The binding site on this archaeal HTH arsR-type domain-containing protein mixes oily and charged chemistry. Aromatic and aliphatic side chains share its helices with lysine and glutamate, so a binder must cover nonpolar surface without stranding charged groups away from water. The design here is an 84-residue minibinder. All structures and effects below come from computation, not measurement.

The target, possibly one domain of a longer protein: MPLEKLFTGSATAKIIDVLWENQKTDLTLTEIANKAGIHYTSLMKALPLLERLGMVTMTRQVGNARLYKINKGDAMVKRLIKLLDELNARLAERKPVKKVIPVPKKISSSIPKSPRPGLEIRRNLDTAVSRISESDQS

The starting binder: SNRREEIYREVFREAGVENPEEKAREIVENGYDDNAQNMAIDRVLSESGVDFYELFSEAYEKYGDFDTAEEMAEKILKVVRERQ

Backbone model:
């Protein structure tokens, strides 16, 4: 789950990771929640924004089951998939290590060069306090 | 009193679910946790052609987050009544 490694505990990150890992099939809400390890209401809180942004689509409904896929036709999603492919590859080749760099002041190569996009966005998607109490041990 | 059961009953009644009292009681008595009860609500509403995900999403968007299943259900009840 590469995106969740960056955004630890994020329901949105877990949902995206699950749908990225399962691009070949659509999944029910129950399957997404179970694979992501999140409560049903946490999924229902996070999924509408992803749908509104066109990142996830409901592909069909069979009886009472809604099935969803990552929207591979969207230009933003194509870039996200490529990012997740790269992130996953980097995580697979790197174990967490403490890199203590004996740092002269002019060496900052231990700082990640990737900008951290969307830190402010996480505050909009991170409502865990009230949702945790609602979904606890349900 | 069983406030959760009462709110679920009202949601089902307003949504046109058959036997709303029996359905609400069964969910509360047989639901192992809140998550299981929410999946059961989805099944009950779906049997009557009512989309729980859409109700939940509208309630969450309009009335915000919640701390309890009772608050969730009260917000959903508001949406169901507004759609009437």
């Amino acid at each position: 789950m590469p995106l969740e490694k960056l955004f630890t505990g994020s329901a949105t990150a877990k949902i995206i990771d699950v749908l990225w890992e399962n691009q070949k099939t659509d999944l029910t809400l129950t399957e997404i929640a179970n694979k992501a390890g999140i409560h049903y209401t946490s999924l229902m809180k996070a999924l509408p924004l992803l749908e509104r942004l066109g990142m996830v689509t409901m592909t069909r409904q069979v009886g009472n089951a809604r099935l969803y896929k990552i929207n591979k036709g969207d230009a933003m999603v194509k870039r996200l998939i490529k990012l997740l492919d790269e992130l996953n590859a980097r995580l697979a080749e790197r174990k967490p290590v403490k890199k203590v760099i004996p740092v002269p002041k002019k060496i900052s190569s231990s700082i990640p060069k990737s900008p951290r996009p969307g830190l402010e966005i996480r505050r909009n998607l991170d409502t865990a306090v009230s949702r945790i109490s609602e979904s606890d041990q349900s | 009193s069983n406030r959760r059961e009462e709110i679920y009953r009202e949601v089902f009644r307003e949504a046109g679910v058959e036997n709303p009292e029996e359905k609400a009681r069964e969910i509360v008595e047989n639901g192992y946790d809140d998550n299981a009860q929410n999946m059961a609500i989805d099944r009950v509403l779906s049997e009557s052609g009512v989309d729980f995900y859409e109700l939940f999403s509208e309630a969450y968007e309009k009335y915000g987050d919640f701390d309890t299943a009772e608050e969730m259900a009260e917000k959903i009840l508001k949406v169901v009544r507004e759609r009437q």

Each step edits the binder and is compared with the parent, the best design up to that point.

## Step 1: D34H/Y53I

How is D34H/Y53I expected to bind relative to the parent? Far worse. Loop residue D34 has no steady partner, whereas Y53, on helix 4, lies against target M44, L47, P48, E51 and R66 and hydrogen-bonds to E51. The variant has no reliable pose. Losing the ring and hydroxyl is a plausible cause, but this step cannot separate the edits.

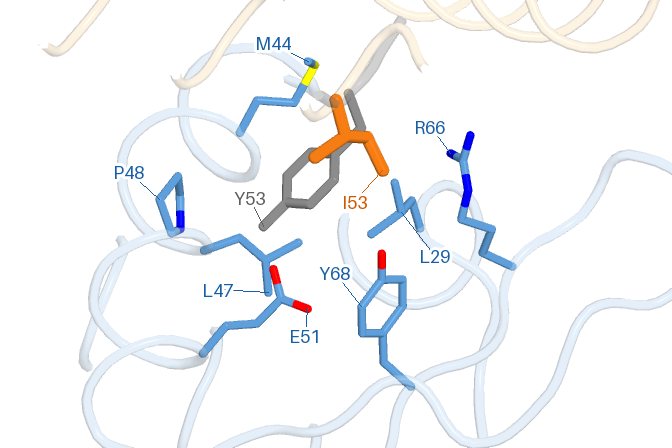
Y53I near target M44, L47, P48 and E51, with the old side chain gray, the new one orange and target residues blue. In every panel, a dashed line is a polar contact in that particular model; the text goes by what most predictions agree on, which may be fewer bonds.

## Step 2: F56K/E61D

Which way does predicted affinity move with F56K/E61D? Sharply downward. On helix 4, F56 covers target T41, M44 and K45, and E61 forms a salt bridge with target R52. No trustworthy placement emerges for the variant. Lysine could bring like charges together at K45, and the shorter aspartate might fall short of R52.

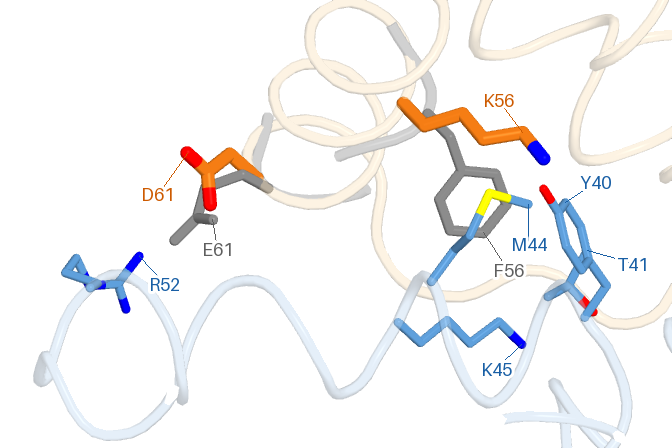
F56K/E61D laid onto the parent's pose, near target T41, M44, K45 and R52.

## Step 3: D33R

Does D33R affect binding? It seems to: predicted binding weakens. Neither residue at this loop position keeps a target contact. The pose shifts, bringing binder N38 against target Y40 and binder M39 against target T30. These added contacts do not explain the loss.

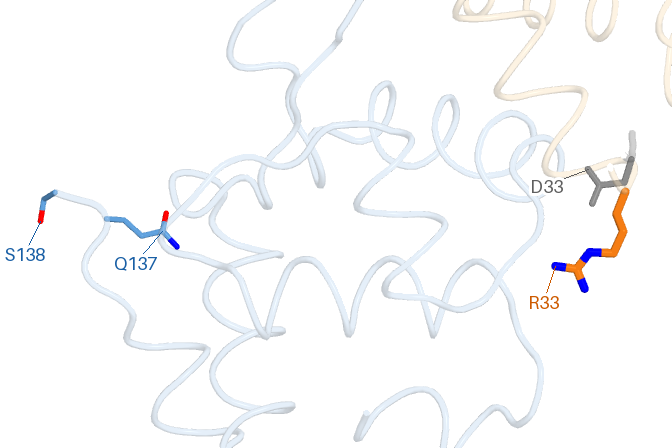
D33R with target Q137 and S138.

## Step 4: N38P

Does N38P leave the target bound more firmly? Yes, in the prediction, and it becomes the parent. Proline rests on target T41 as asparagine did, while the pose shifts and binder N35 gains a hydrogen bond to target H39. Proline may steady this early part of helix 3, and its nonpolar ring should suit the methyl group of T41.

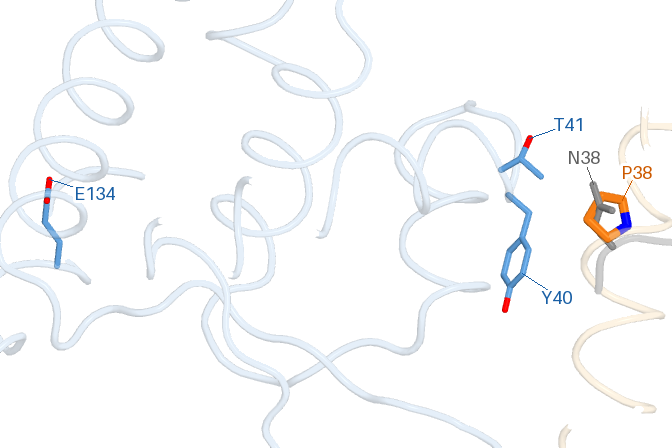
N38P near target Y40 and T41.

## Step 5: S48N/E54D

Is it true that S48N/E54D and the parent bind about equally? No, the variant is predicted to bind better, and both edits carry forward. Position 48 on helix 3 and position 54 on helix 4 have no lasting target contact before or after. The pose moves, but the contacts neither explain the gain nor show which edit matters.

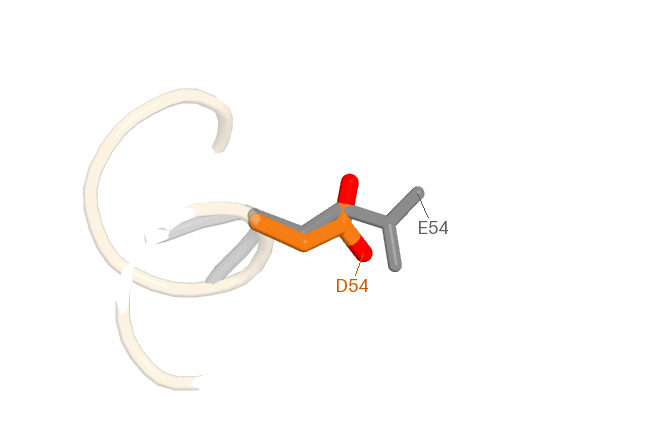
E54D, with no target residue close enough to draw.

## Step 6: R43Q/F52V

What does R43Q/F52V do to binding? Modelled binding becomes much weaker. On helix 3, R43 has no steady partner, and glutamine only grazes target N64. On helix 4, F52 sits against target M44, which valine hardly reaches. The pose shifts and binder F56 leaves target T41. Either edit could be responsible.

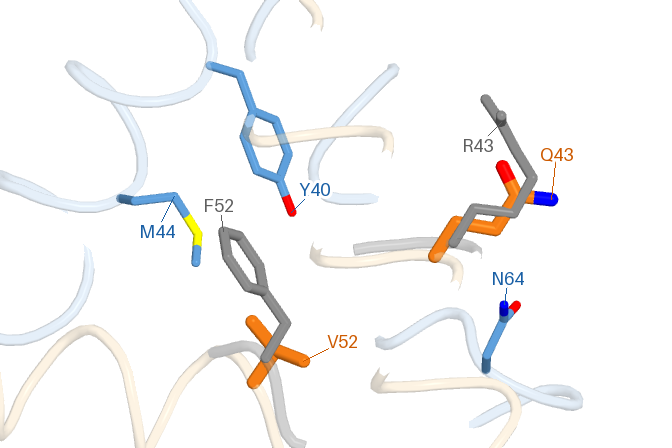
R43Q/F52V near target Y40, M44 and N64.

## Step 7: D65S/F66L

What binding outcome is expected for D65S/F66L? A severe impairment. In the loop after helix 4, D65 pairs with the charge of target K45, while F66 lies over T41 and K45. The variant cannot be placed with confidence. Removing both an acid and a ring probably leaves that lysine poorly held, though each edit's share is unknown.

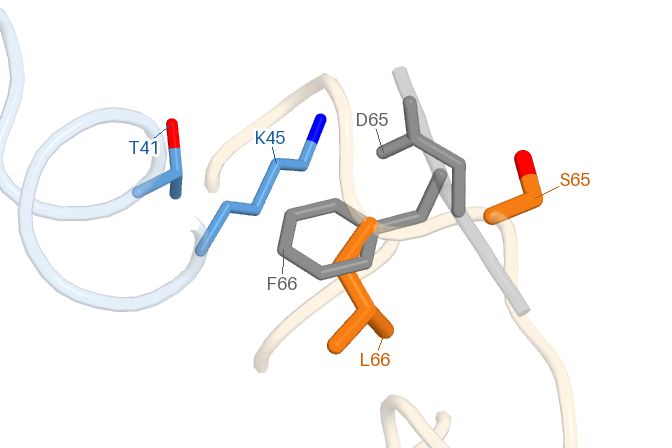
D65S/F66L beside target T41 and K45.

## Step 8: M39Q/F56Y

In which direction does M39Q/F56Y take computed affinity? Steeply down. M39, on helix 3, leans on target Y40, and F56 spans target T41, M44 and K45. The variant's pose is uncertain. Both edits add polar groups where nonpolar side chains were packing, and either might be costly to shield from water.

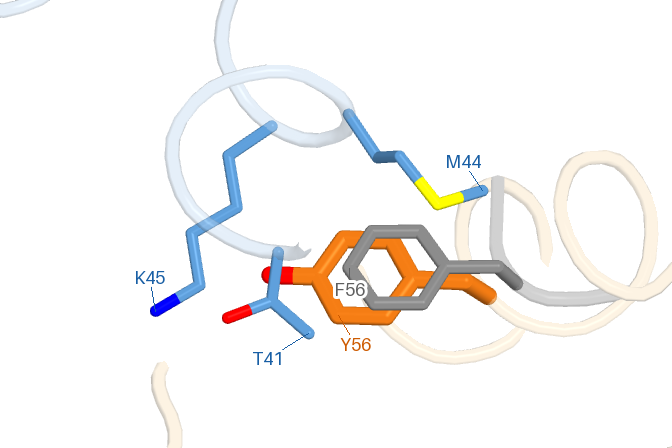
F56Y laid onto the parent's pose, with target T41, M44 and K45.

## Step 9: F52Y

Does F52Y change how the binder holds the target? Apparently so: predicted binding weakens greatly. F52 contacts target M44, and with tyrosine no dependable pose is found. The only addition is a hydroxyl, which may lack room or a partner at the tip of a rigid ring.

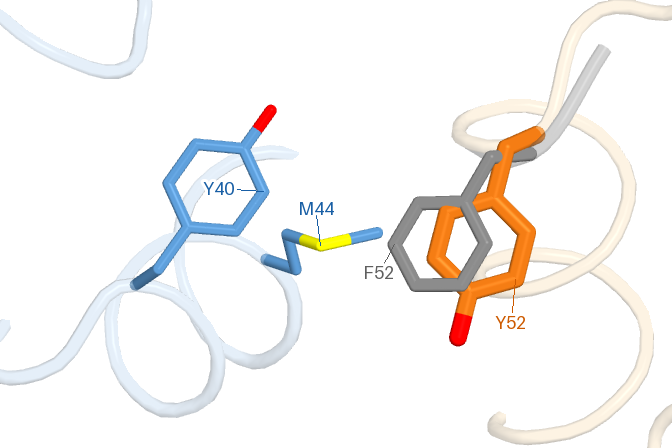
F52Y near target Y40 and M44.

## Step 10: D42Y

Is the target held more firmly with D42Y? No, much less firmly in the model. D42, on helix 3, both touches and hydrogen-bonds to target Y40. Tyrosine keeps the touch but loses the bond, and in the shifted pose binder F56 comes off target T41. A compact hydrogen-bond acceptor seems to suit Y40 better than a second ring.

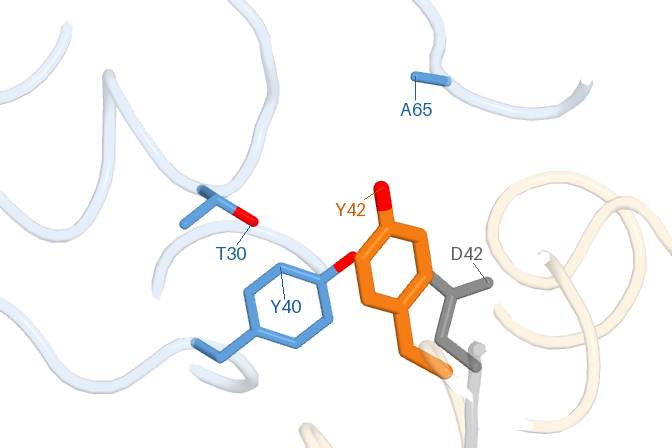
D42Y near target T30, Y40 and A65.

## Step 11: S46W/S57M

Would S46W/S57M bind about as well as the parent? No, it is predicted to bind far worse. On helix 3, S46 meets target loop residue N64, and tryptophan reaches G63 too. On helix 4, methionine settles on target P48, which S57 only brushes. The pose shifts, adding packing of binder Y53 on target L29 and binder D65 on target K45. The extra contact leaves the loss unexplained, though bulk may push the helices out of place.

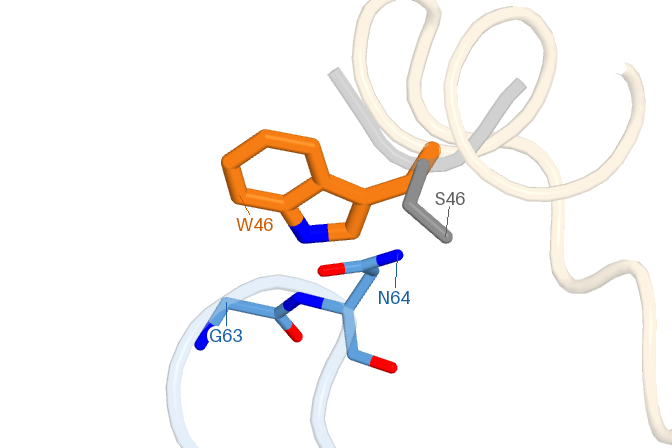
S46W beside target G63 and N64.

## Step 12: F56Y/Y60V

What consequence does F56Y/Y60V have? Predicted binding becomes far weaker. F56 covers target T41, M44 and K45, and Y60, one turn along helix 4, also lies on K45. The variant finds no convincing pose. F56Y recurs from step 8, which casts suspicion on its hydroxyl, but it is again paired, and valine removes a ring from the lysine.

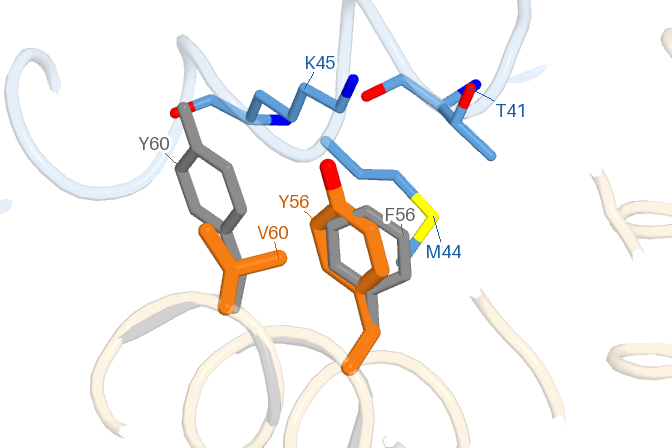
F56Y/Y60V laid onto the parent's pose, with target T41, M44 and K45.

## Step 13: S57K

How is S57K expected to compare with the parent? Binding likely improves, and this variant becomes the parent. Serine scarcely reaches target P48, whereas lysine packs against it in a shifted pose. Its methylene chain may cover the proline while its charged tip stays in water. Methionine also reaches P48 in step 11, but S46W obscures its effect.

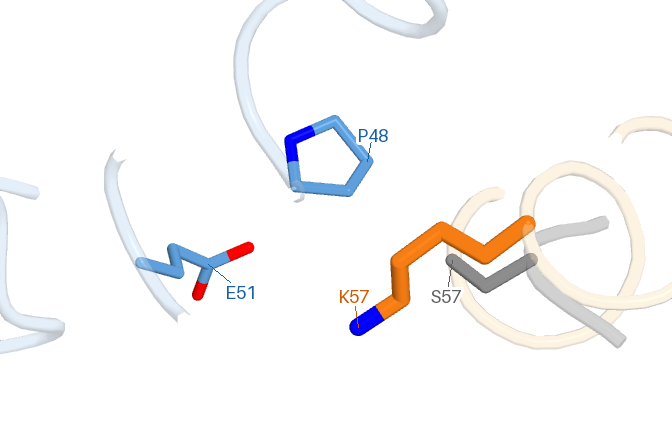
S57K near target P48 and E51.

## Step 14: F52Q

Where does predicted affinity go with F52Q? It stays about level, and the parent is retained. Glutamine trades packing on target M44 for glancing contact with Y40 and M44, and binder F56 loses target T41. Meanwhile binder M39, D51 and Y53 gain packing on target T30, R66 and Y68, respectively, which may compensate. Flexible glutamine can perhaps turn its polar end aside, as tyrosine cannot.

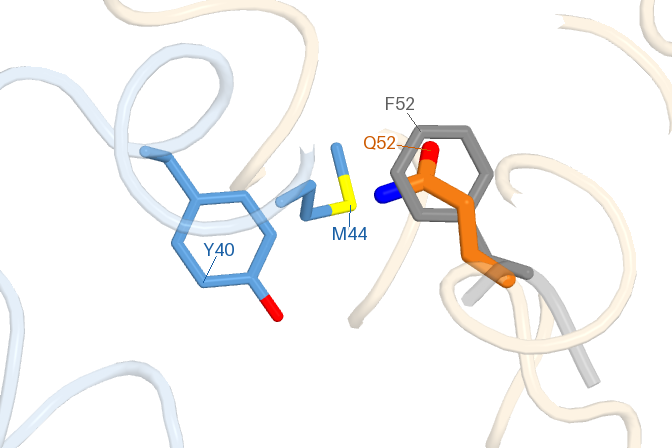
F52Q near target Y40 and M44.

## Step 15: D65Y

Does D65Y make a difference to binding? It appears to: modelled binding weakens. The salt bridge to target K45 disappears, and tyrosine finds no steady partner. Binder F66 also loses target T41, although binder Y53 gains target R66. This single edit suggests that the negative charge helps anchor the loop.

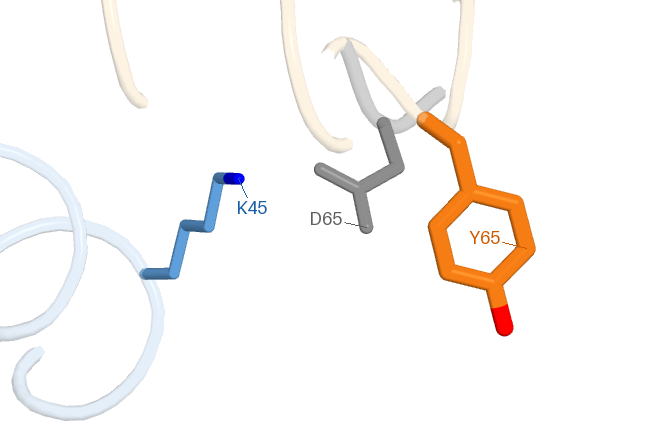
D65Y with target K45.

## Step 16: E47Y/D65Q

Does E47Y/D65Q give a firmer hold on the target? No, the predicted hold is much looser. E47, on helix 3, just skims target N64, and tyrosine makes no lasting contact. Neutral Q65 replaces the salt bridge with a faint touch on target K45. This fits a preference for an acid at 65, though E47Y may contribute.

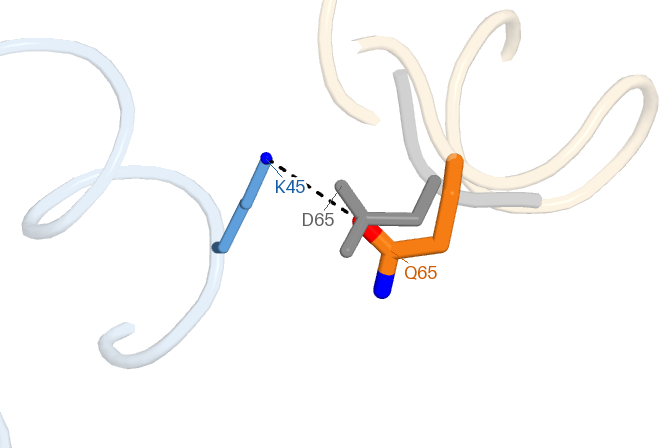
D65Q with target K45.

## Step 17: Y53I

True or false: Y53I binds about as well as the parent? False, it is predicted to bind far worse. Here Y53 spans target L29, M44, L47 and P48 and hydrogen-bonds to E51. With isoleucine, the pose cannot be trusted. Isolated from its step 1 companion, this edit shows that nonpolar character alone is insufficient. The ring's reach, its hydroxyl or both probably matter.

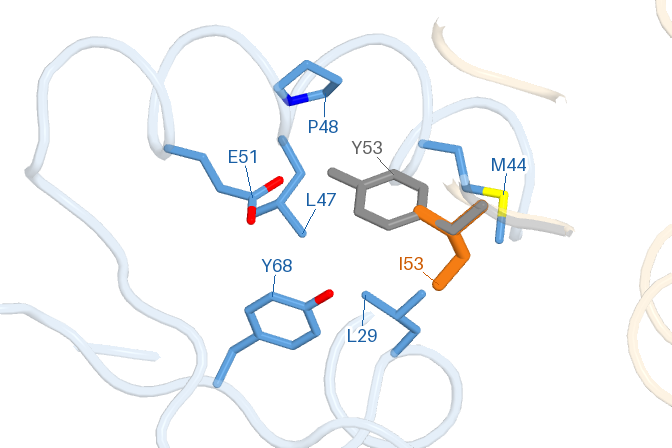
Y53I laid onto the parent's pose, among target L29, M44, L47, P48 and E51.

## Step 18: N35F

What follows from N35F? Computed binding becomes much weaker. N35, in the loop before helix 3, touches and hydrogen-bonds to target H39. Phenylalanine instead lies against target L3, F7, T12, A13 and I16 in a different pose. Losing a polar anchor while exposing an oily ring may draw the binder toward this other patch.

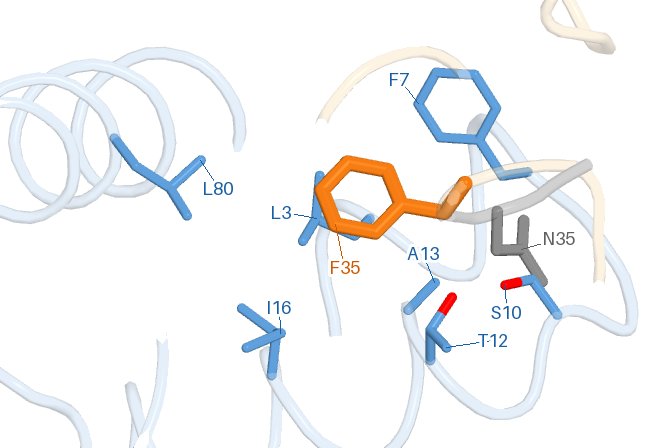
N35F with the parent laid onto the new pose, near target L3, F7, T12, A13 and I16.

## What does this target want from a binder?

The best design is the step 13 variant, carrying N38P/S48N/E54D/S57K. It has a confidently modelled interface and is predicted to bind far better than the start.

Its sequence: SNRREEIYREVFREAGVENPEEKAREIVENGYDDNAQPMAIDRVLSENGVDFYDLFKEAYEKYGDFDTAEEMAEKILKVVRERQ

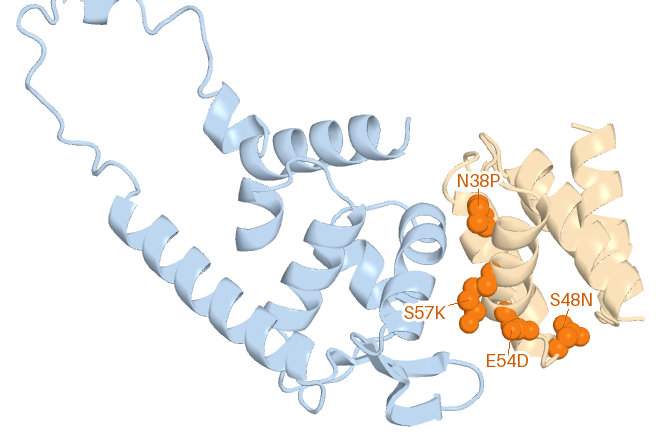
The final complex, with the target pale blue, the binder pale orange and side chains that differ from the start as orange spheres.

The predictions favor an aromatic face on binder helix 4. Y53 covers the target's nonpolar patch around M44 and bonds to E51, while K57 extends coverage to P48. Binder F56, Y60 and F66 surround target K45, although these three are only ever changed in paired edits. Position 52 accepts phenylalanine or glutamine.

Around that face, the predictions favor matched polar partners: binder D65 for target K45, D42 for Y40 and N35 for H39. They also prefer proline to asparagine at 38, against target T41. Binder M39 on target Y40, S46 on N64 and D51's salt bridge to R66 complete the interface, but are not tested singly.

The changes to avoid, by these predictions, are isoleucine at 53, tyrosine at 42, 52 or 65, phenylalanine at 35 and arginine at 33. Added bulk or contact is no guarantee of a gain, and even positions without a steady target contact can move the pose and the predicted affinity.